Substitutions in a Nanobody Against a DUF1330 Protein

The target was a DUF1330 domain-containing protein from Betaproteobacteria.

Target sequence, possibly one domain of the protein: MSVKIIGLIRLKDPAAFETYRSQVGATVERYRGSIVARGAVDKTWWNELPCAPFEAYVELSFPSAEDADRWATSPEYQALVPVRTAAMDLMLFRVVG

Starting nanobody, numbered sequentially along its chain: QVQLQESGGGLVQAGGSLRLSCTVSGRIPGSILIGWFRQAAGKGREFVAAMMWRGDKAYHTDSVKGRFTISKDSAKNTMYLQMNSLKPEDTAVYYCAHYRLWGSFTSAEEYDNWGQGTQVTVSS

Co-folded model of the target and the binder:
């Protein structure tokens, strides 16, 4: 059963973000995932989950929850965490249908 | 729906200084970066400098580093480009624009909401 991963991004450093983006796709694909959507927040009607503002979102898809877990904990992805932290504040979570 | 308007251009002798302003109006954006570009006659728009609206991260292209400084005044919703030690090669129309997030922040095609531009002419 395929799963989606949602990322909500508050950007801190555009240069670090470009570096992260240039490398993260390969880690997702290595673990059988894909980046299926991305966007910028255009309008917020309500924010009732006292959430810090974010500017961007991304969606990933993996064939299974196990594949997504392997990616998230993988050496390849974890190597990107320093540049990710420099680039953004991130909430990354998996949803099931 | 950010709206941008440039001002402060003019004619100046080489070695002189100008300060450009980019006034931000409309809905205060979820956008994070405002960029300055310049376009010399017959050329495309070239990246000059950019600054995060939130925080203080700023970037300058190498040819202006040390001479140009981007800054902001949040109370006035304005970004500034201070241009010192001006050279004839700096002659161009200067534009400010809003970065759309997902491409290179030094590439003009990744920006929108362009201002009308302000002419800077540096005489020798």
């Amino acid at each position: 059963m395929s799963v989606k991963i949602i990322g909500l991004i508050r950007l801190k450093d555009p240069a670090a973000f470009e570096t992260y983006r240039s490398q993260v796709g390969a880690t997702v694909e290595r673990y059988r995932g894909s980046i299926v959507a991305r966007g910028a927040v255009d309008k917020t009607w309500w924010n009732e989950l006292p959430c810090a503002p974010f500017e961007a979102y991304v969606e990933l898809s993996f064939p299974s929850a196990e594949d997504a877990d392997r990616w998230a904990t993988s050496p390849e992805y974890q190597a990107l965490v320093p540049v990710r932290t420099a680039a953004m504040d991130l909430m990354l979570f998996r949803v099931v249908g | 729906q950010v709206q941008l308007q440039e001002s402060g251009g003019g004619l100046v002798q080489a070695g002189g200084s100008l300060r450009l302003s980019c006034t931000v109006s409309g809905r205060i954006p979820g956008s994070i970066l405002i960029g300055w570009f310049r376009q010399a006659a017959g050329k495309g728009r070239e990246f000059v400098a950019a600054m995060m609206w939130r925080g203080d991260k700023a970037y300058h292209t190498d040819s202006v580093k040390g001479r140009f400084t981007i800054s902001k005044d949040s109370a006035k919703n304005t970004m500034y480009l201070q241009m010192n030690s001006l050279k004839p090669e700096d002659t161009a129309v200067y534009y400010c624009a809003h970065y759309r997030l997902w491409g290179s922040f030094t590439s003009a095609e990744e920006y929108d909401n362009w201002g009308q531009g302000t002419q800077v002419t540096v005489s020798s």

All structures and binding outcomes were computed, and none was measured by experiment.

Design 1. The starting binder received Y59→N/L101→V/G103→W. In CDR2, Y59 had hydrogen-bonded to target D13 and packed on P14 and A15. In CDR3, L101 had rested on target A40 and E55, while G103 grazed E18 and R21. With these substitutions, predicted affinity fell sharply. W103 engaged target R21 and R38, but binder W102 stopped packing on both, suggesting competition for one surface. The smaller N59 and V101 kept only faint contacts.

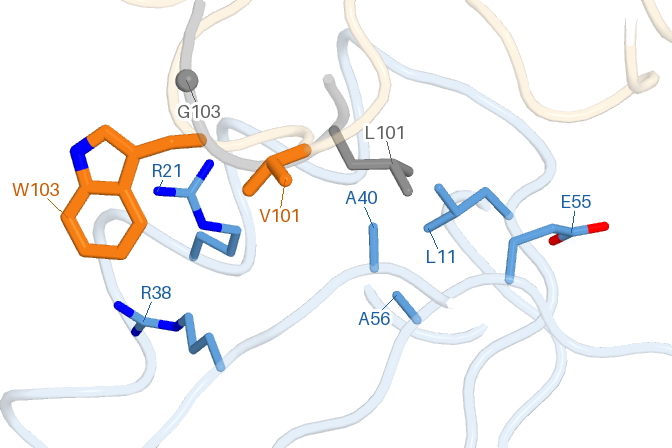
G103→W and L101→V near target R21, R38, A40 and E55, with old side chains gray, new ones orange and target residues blue. Here and below, any dashes link polar atoms that lie close in one sampled model; the text counts only contacts that most of the models share.

Design 2. The starting binder, still the current lead, was given I32→Y/M52→L/A58→T. I32 in CDR1 had packed on target E55, M52 in CDR2 had covered L11, K12 and P14, and A58 had no stable contact. Binding was expected to go down. L52 no longer reached target P14, and neither Y32 nor T58 held a contact. Lost packing may have contributed, though no single substitution could be blamed.

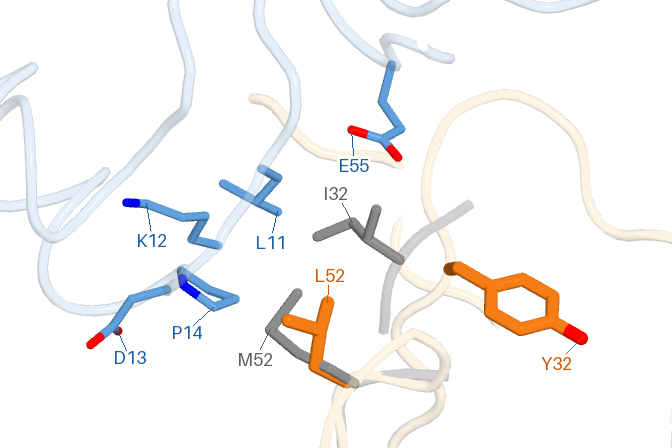
M52→L and I32→Y beside target L11, K12, P14 and E55.

Design 3. In L33→Y/R54→G, the CDR1 leucine had packed on target P14. The CDR2 arginine had formed a salt bridge with target E55, hydrogen-bonded to the L11 backbone and lain against R10 despite their like charges. The predicted result was a loss. Y33 added packing on target L11 and a hydrogen bond to the K12 backbone, but G54 contacted nothing and binder F105 lost its hold on target E18. The additions apparently could not compensate.

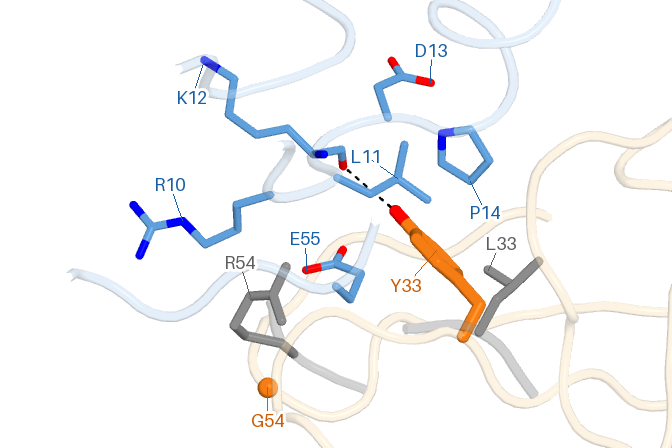
L33→Y and R54→G with target R10, L11, K12, P14 and E55.

Design 4. The substitutions were M52→G/W102→F/E110→D. M52 had covered target L11, K12 and P14, while E110 had no stable contact. W102 in CDR3 had nestled among target I9, F17, R21, R38, G39, A56 and V58, hydrogen-bonding to R21 and the G39 backbone. Modeled affinity dropped steeply, and the binder could not be placed reliably. Shrinking two well-packed side chains, and losing the indole's hydrogen-bond donor, plausibly undermined the interface.

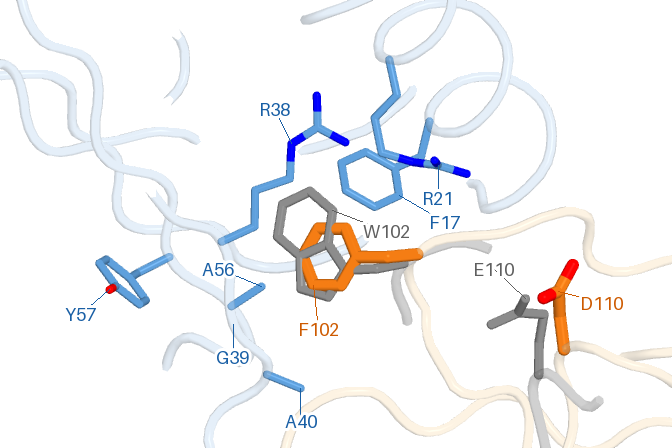
W102→F and E110→D with target F17, R21, R38, G39 and A56.

Design 5. Y59→L/F105→I replaced two aromatic residues with aliphatic ones. Y59 had contacted target D13, P14 and A15, and F105 in CDR3 had packed on P14, A15 and E18, with a backbone hydrogen bond to E18. Binding was predicted to go up, making this the current lead. L59 lay on target A15, and I105 packed on P14 and F17 while keeping the backbone bond. Binder E110 gained a salt bridge to target R38, although binder K57 lost its bridge to D13. The smaller side chains may have fitted this helix better.

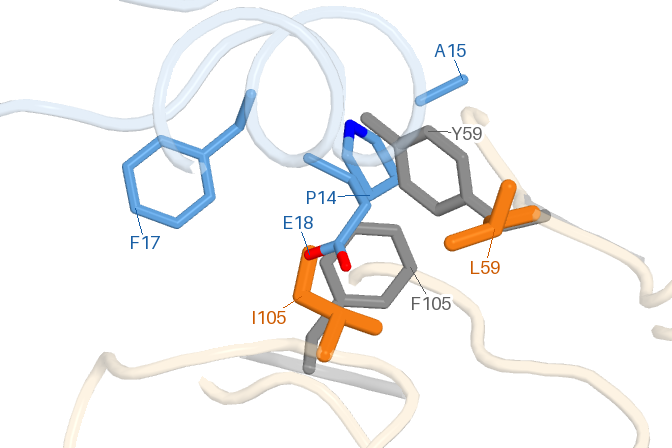
F105→I and Y59→L at target P14, A15, F17 and E18, with the old binder laid onto the new pose.

Design 6. The current lead received L33→F/R54→V/L59→I. L33 had packed on target L11 and P14, R54 had bonded to L11 and E55, and L59 had touched A15. The computed outcome was a large loss. No dependable binding mode emerged, so the cause was uncertain, but valine could supply neither the arginine's charge nor its hydrogen bonds.

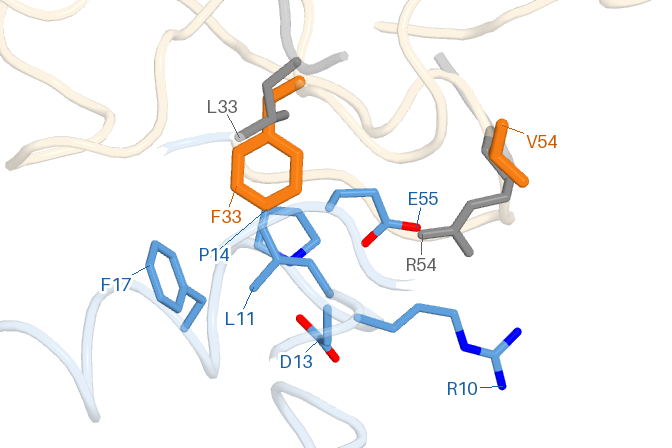
L33→F and R54→V near target R10, L11, P14 and E55.

Design 7. R27→S/S31→A/R100→G altered the periphery. R27 in CDR1 had brushed target D42, R100 in CDR3 had brushed A40, and S31 had no stable partner. Predicted affinity held steady, and the current lead was kept. S27 and A31 made no lasting contact, and G100 still grazed target A40. Neither arginine appeared to contribute much.

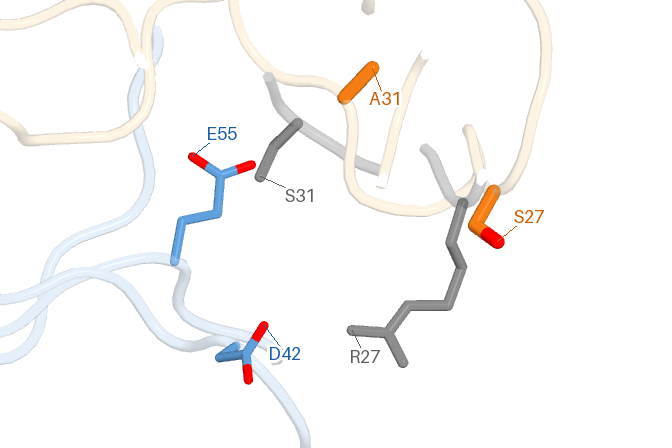
R27→S and S31→A with target D42 and E55.

Design 8. R27→Q/M52→I/R100→L replaced the same lightly engaged arginines, together with the methionine lying on target L11, K12 and P14. Binding was expected to stay flat, leaving the current lead in place. Q27 had no partner and L100 only skimmed target A40. I52 kept L11 and K12 but lost P14, which binder L59 picked up. The P14 contact from position 52 thus seemed dispensable, and probably did not alone explain design 2.

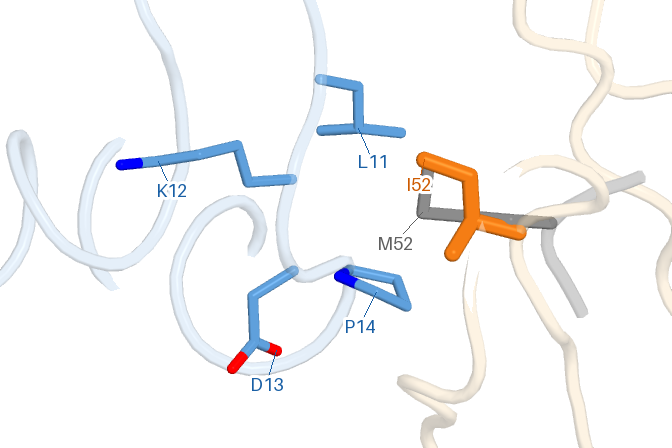
M52→I against target L11, K12, D13 and P14.

Design 9. In R54→I/L59→M/G103→L, the outgoing arginine had bonded to target L11 and E55, the leucine had packed on A15, and the glycine had grazed F17, R21 and R38. The prediction was a loss of binding. M59 spread over target P14, A15 and E18, and L103 reached R38, but I54 lost contact. Extra nonpolar packing seemed a poor exchange for the arginine's polar bonds.

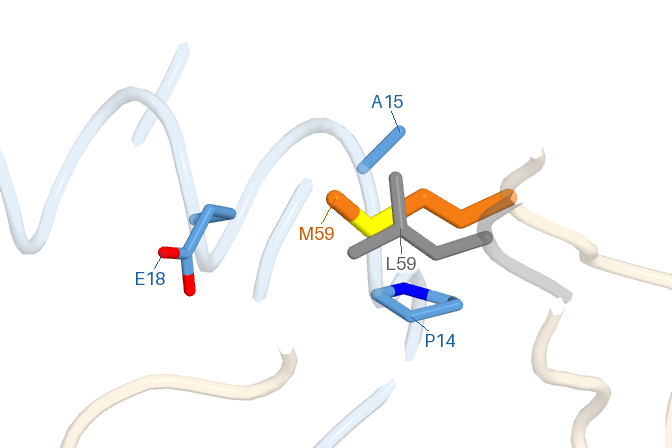
L59→M beside target P14, A15 and E18.

Design 10. The current lead was modified by L33→T/R54→Y/L101→S. L33 had packed on target L11 and P14, R54 had bonded to L11 and E55, and the L101 backbone had hydrogen-bonded to R38. Computed affinity fell sharply. S101 preserved the backbone bond, and binder R100 gained a salt bridge to target D42. However, T33 only skimmed target L11 and Y54 found no partner, which were the likelier sources of the decline.

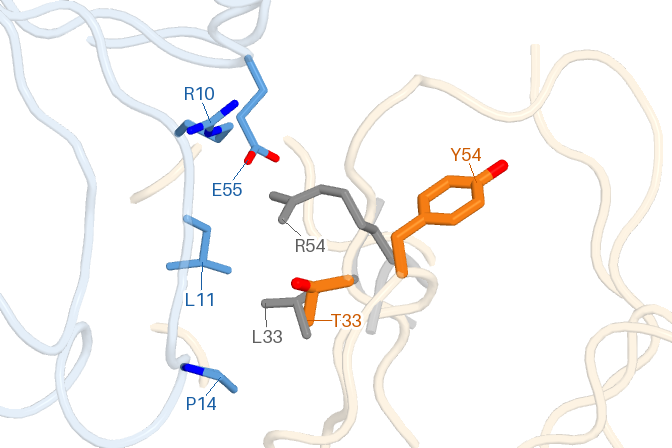
R54→Y and L33→T near target R10, L11, P14 and E55.

Design 11. R54→T/Y99→N/G103→Q replaced the arginine paired with target E55, a CDR3 tyrosine grazing F17, and the glycine near F17, R21 and R38. Binding was predicted to go down substantially. Q103 hydrogen-bonded to target R21 and R38, but T54 and N99 held no contacts, and binder W102 lost its packing on target I9 and F17. As in design 1, a larger residue at 103 may have disturbed the neighboring tryptophan, here compounding the loss of R54.

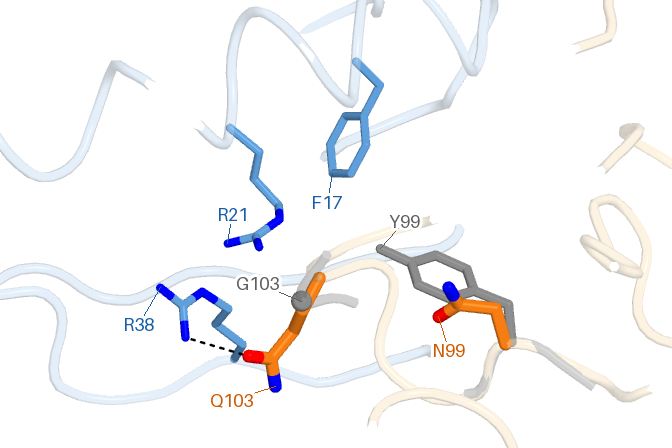
G103→Q and Y99→N with target F17, R21 and R38.

Design 12. The substitutions were M52→E/Y99→K/I105→P. M52 had covered target L11, K12 and P14, Y99 had grazed F17, and I105 had packed on P14 and F17 with its backbone bonded to E18. The modeled result was a severe loss, with no trustworthy placement of the binder. Charges beside nonpolar surface were probably costly, and proline lacks the backbone NH needed to donate a hydrogen bond to glutamate.

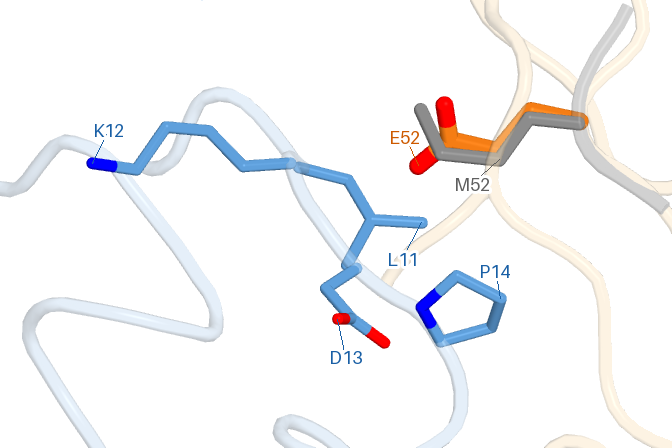
M52→E near target L11, K12, D13 and P14, with the variant laid onto the earlier design's pose.

Design 13. R54→I/A58→G/G103→S combined replacement of the arginine bonded to target L11 and E55 with two small changes. A58 had brushed target P14 and A15, and G103 had brushed F17, R21 and R38. Predicted affinity fell. G58 and S103 remained marginal, I54 again made no stable contact, and binder E110 lost its salt bridge to target R38. With such modest companions, the substitution at 54 was the likeliest cause.

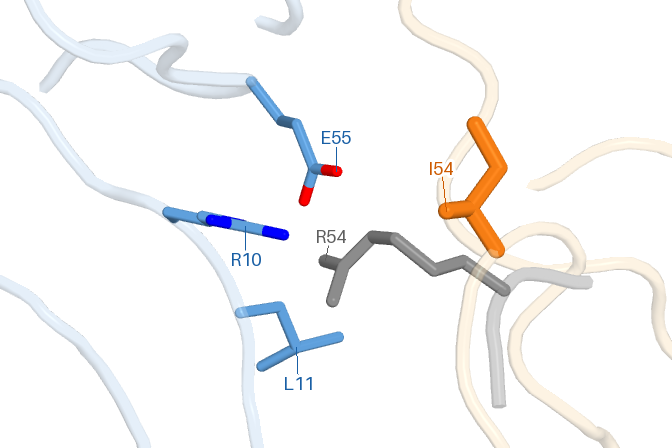
R54→I with target R10, L11 and E55.

Design 14. The current lead received S31→D/I32→V/T106→I. By this stage neither S31 nor I32 held a stable contact, and T106 in CDR3 only grazed target E18. Binding was expected to go up, and this design became the current lead. V32 packed on target L11 and E55, I106 packed on E18, and D31 remained free. The gain plausibly came from better nonpolar fit, including against the glutamates' methylene groups, though the contributions could not be separated.

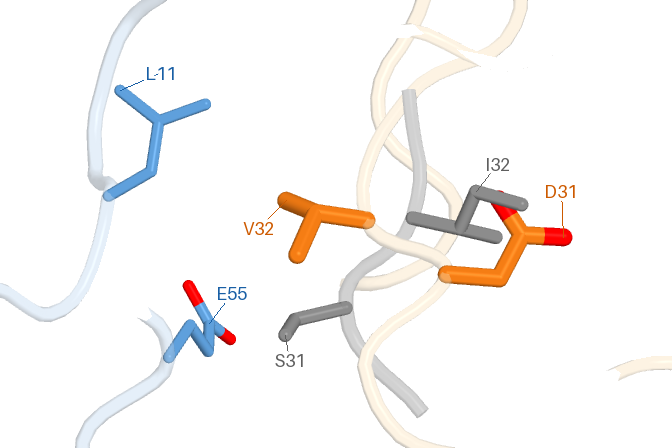
I32→V and S31→D near target L11 and E55.

Design 15. In V32→Y/W102→I/I105→R, the valine had packed on target L11 and E55, and the isoleucine on P14 and F17. The tryptophan had filled a site lined by target I9, L11, F17, A40, E55 and A56. The forecast was a large loss, and the model settled on no reliable complex. Isoleucine probably underfilled the tryptophan's site, while arginine brought charge to a nonpolar patch.

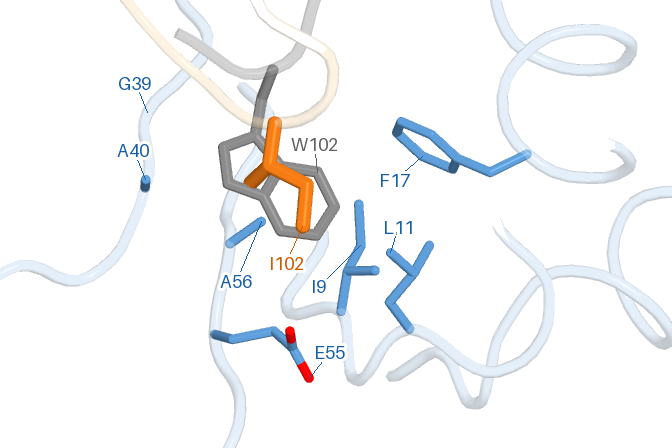
W102→I among target I9, L11, F17, A40, E55 and A56.

Design 16. The binder was modified by P29→A/R54→K/L59→G. P29 in CDR1 had packed on target D42, R54 had bonded to L11 and E55, and L59 had covered P14 and A15. Computed affinity dropped steeply. A29 and G59 retained only glancing contacts, and K54 had no stable partner despite its charge. Arginine's reach and forked hydrogen-bonding group may therefore have mattered, although packing was lost at the same time.

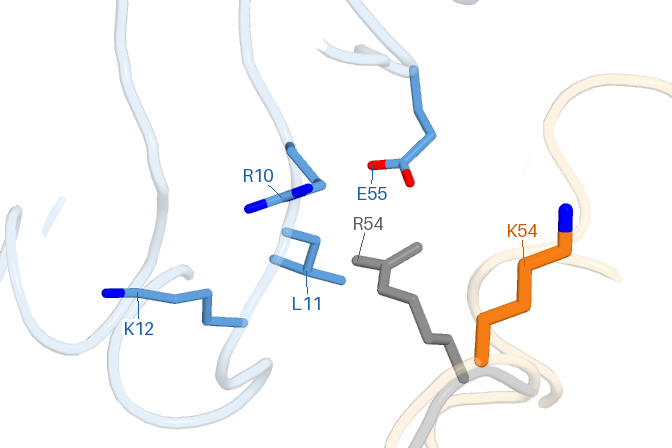
R54→K beside target R10, L11, K12 and E55.

Design 17. M52→L/I105→F changed the methionine on target L11, K12 and P14, and restored the original phenylalanine where isoleucine had packed on P14 and F17. Binding was predicted to go down sharply. F105 touched target L11, P14, F17 and E18, while L52 lost P14 and binder I106 lost E18. These contacts did not explain so large a decline. The ring may have crowded the interface, but L52 had also appeared in design 2 and could share responsibility.

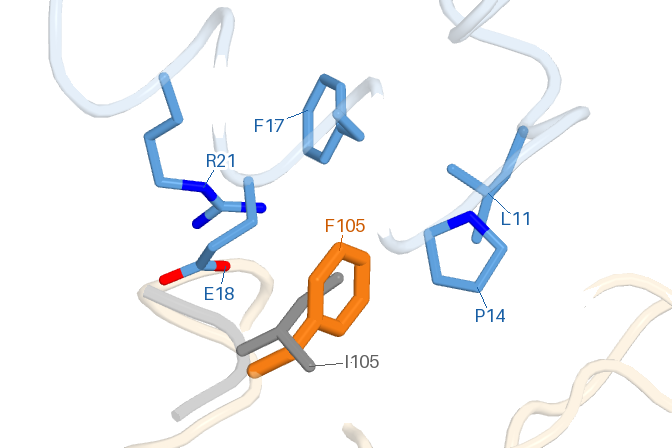
I105→F with target L11, P14, F17, E18 and R21.

Design 18. R100→I/S104→L/I106→F altered CDR3. R100 had brushed target A40, S104 had hydrogen-bonded to E18, and I106 had packed on E18. The predicted result was a gain, giving a new current lead. L104 lay along the target helix at E18, R21 and S22, and F106 both packed on E18 and bonded to it through its backbone. Binder I100 and G30 formed backbone-to-backbone hydrogen bonds with target A40 and V41, respectively, and binder K57 regained its salt bridge to D13. Broader helix coverage and backbone pairing probably outweighed the lost serine bond.

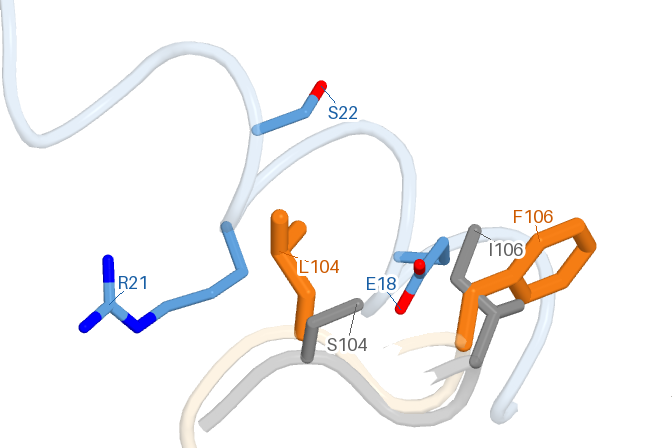
S104→L and I106→F against target E18, R21 and S22.

Design 19. The current lead received L59→P/L101→P/G103→D. L59 had packed on target P14 and A15, the L101 backbone had bonded to R38, and G103 had grazed F17, R21 and R38. Modeled affinity fell sharply, and no credible binding mode remained. The prolines may have distorted the binder's backbone, and any attraction between D103 and the target's arginines apparently failed to compensate.

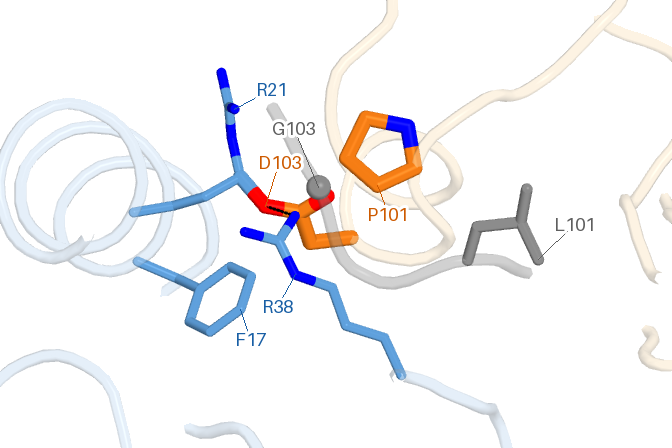
G103→D and L101→P near target F17, R21 and R38.

Design 18 was the best overall, with a confidently modeled interface and far stronger predicted binding than the start. Built through designs 5 and 14, it carried S31→D/I32→V/Y59→L/R100→I/S104→L/F105→I/T106→F.

Final sequence: QVQLQESGGGLVQAGGSLRLSCTVSGRIPGDVLIGWFRQAAGKGREFVAAMMWRGDKALHTDSVKGRFTISKDSAKNTMYLQMNSLKPEDTAVYYCAHYILWGLIFSAEEYDNWGQGTQVTVSS

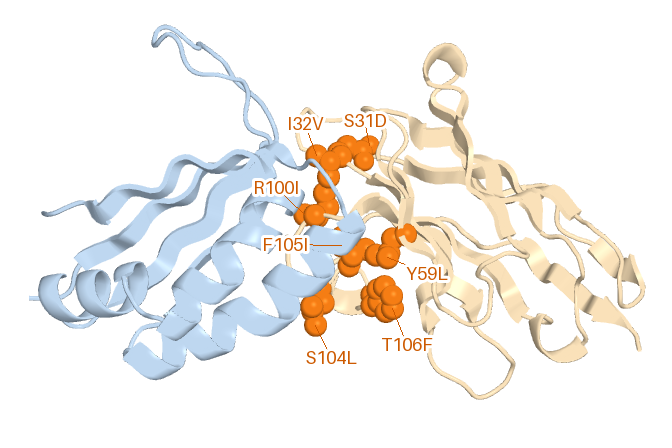
The whole final complex, with the target pale blue, the binder pale orange and side chains that differ from the start shown as orange spheres.

Taken together, the predictions favored two anchors on the binder: W102 in the largely nonpolar site around target I9, L11, F17 and A56, and R54 bonded to target E55 and the L11 backbone. Every design replacing either fared worse, though always with other substitutions present. Around them, the predictions favored compact aliphatic residues at binder 32, 59 and 105, methionine or isoleucine at 52, and larger hydrophobic residues at 104 and 106 along the target helix bearing E18. Backbone bonds from binder 30, 100 and 101 to target V41, A40 and R38, and salt bridges from binder K57 and E110 to target D13 and R38, completed the interface. The arginines at binder 27 and 100 appeared dispensable. The predictions argued against replacing binder G103 or L33, placing tyrosine at 32, introducing charge at 52 or 105, or putting proline where the backbone bonded to the target.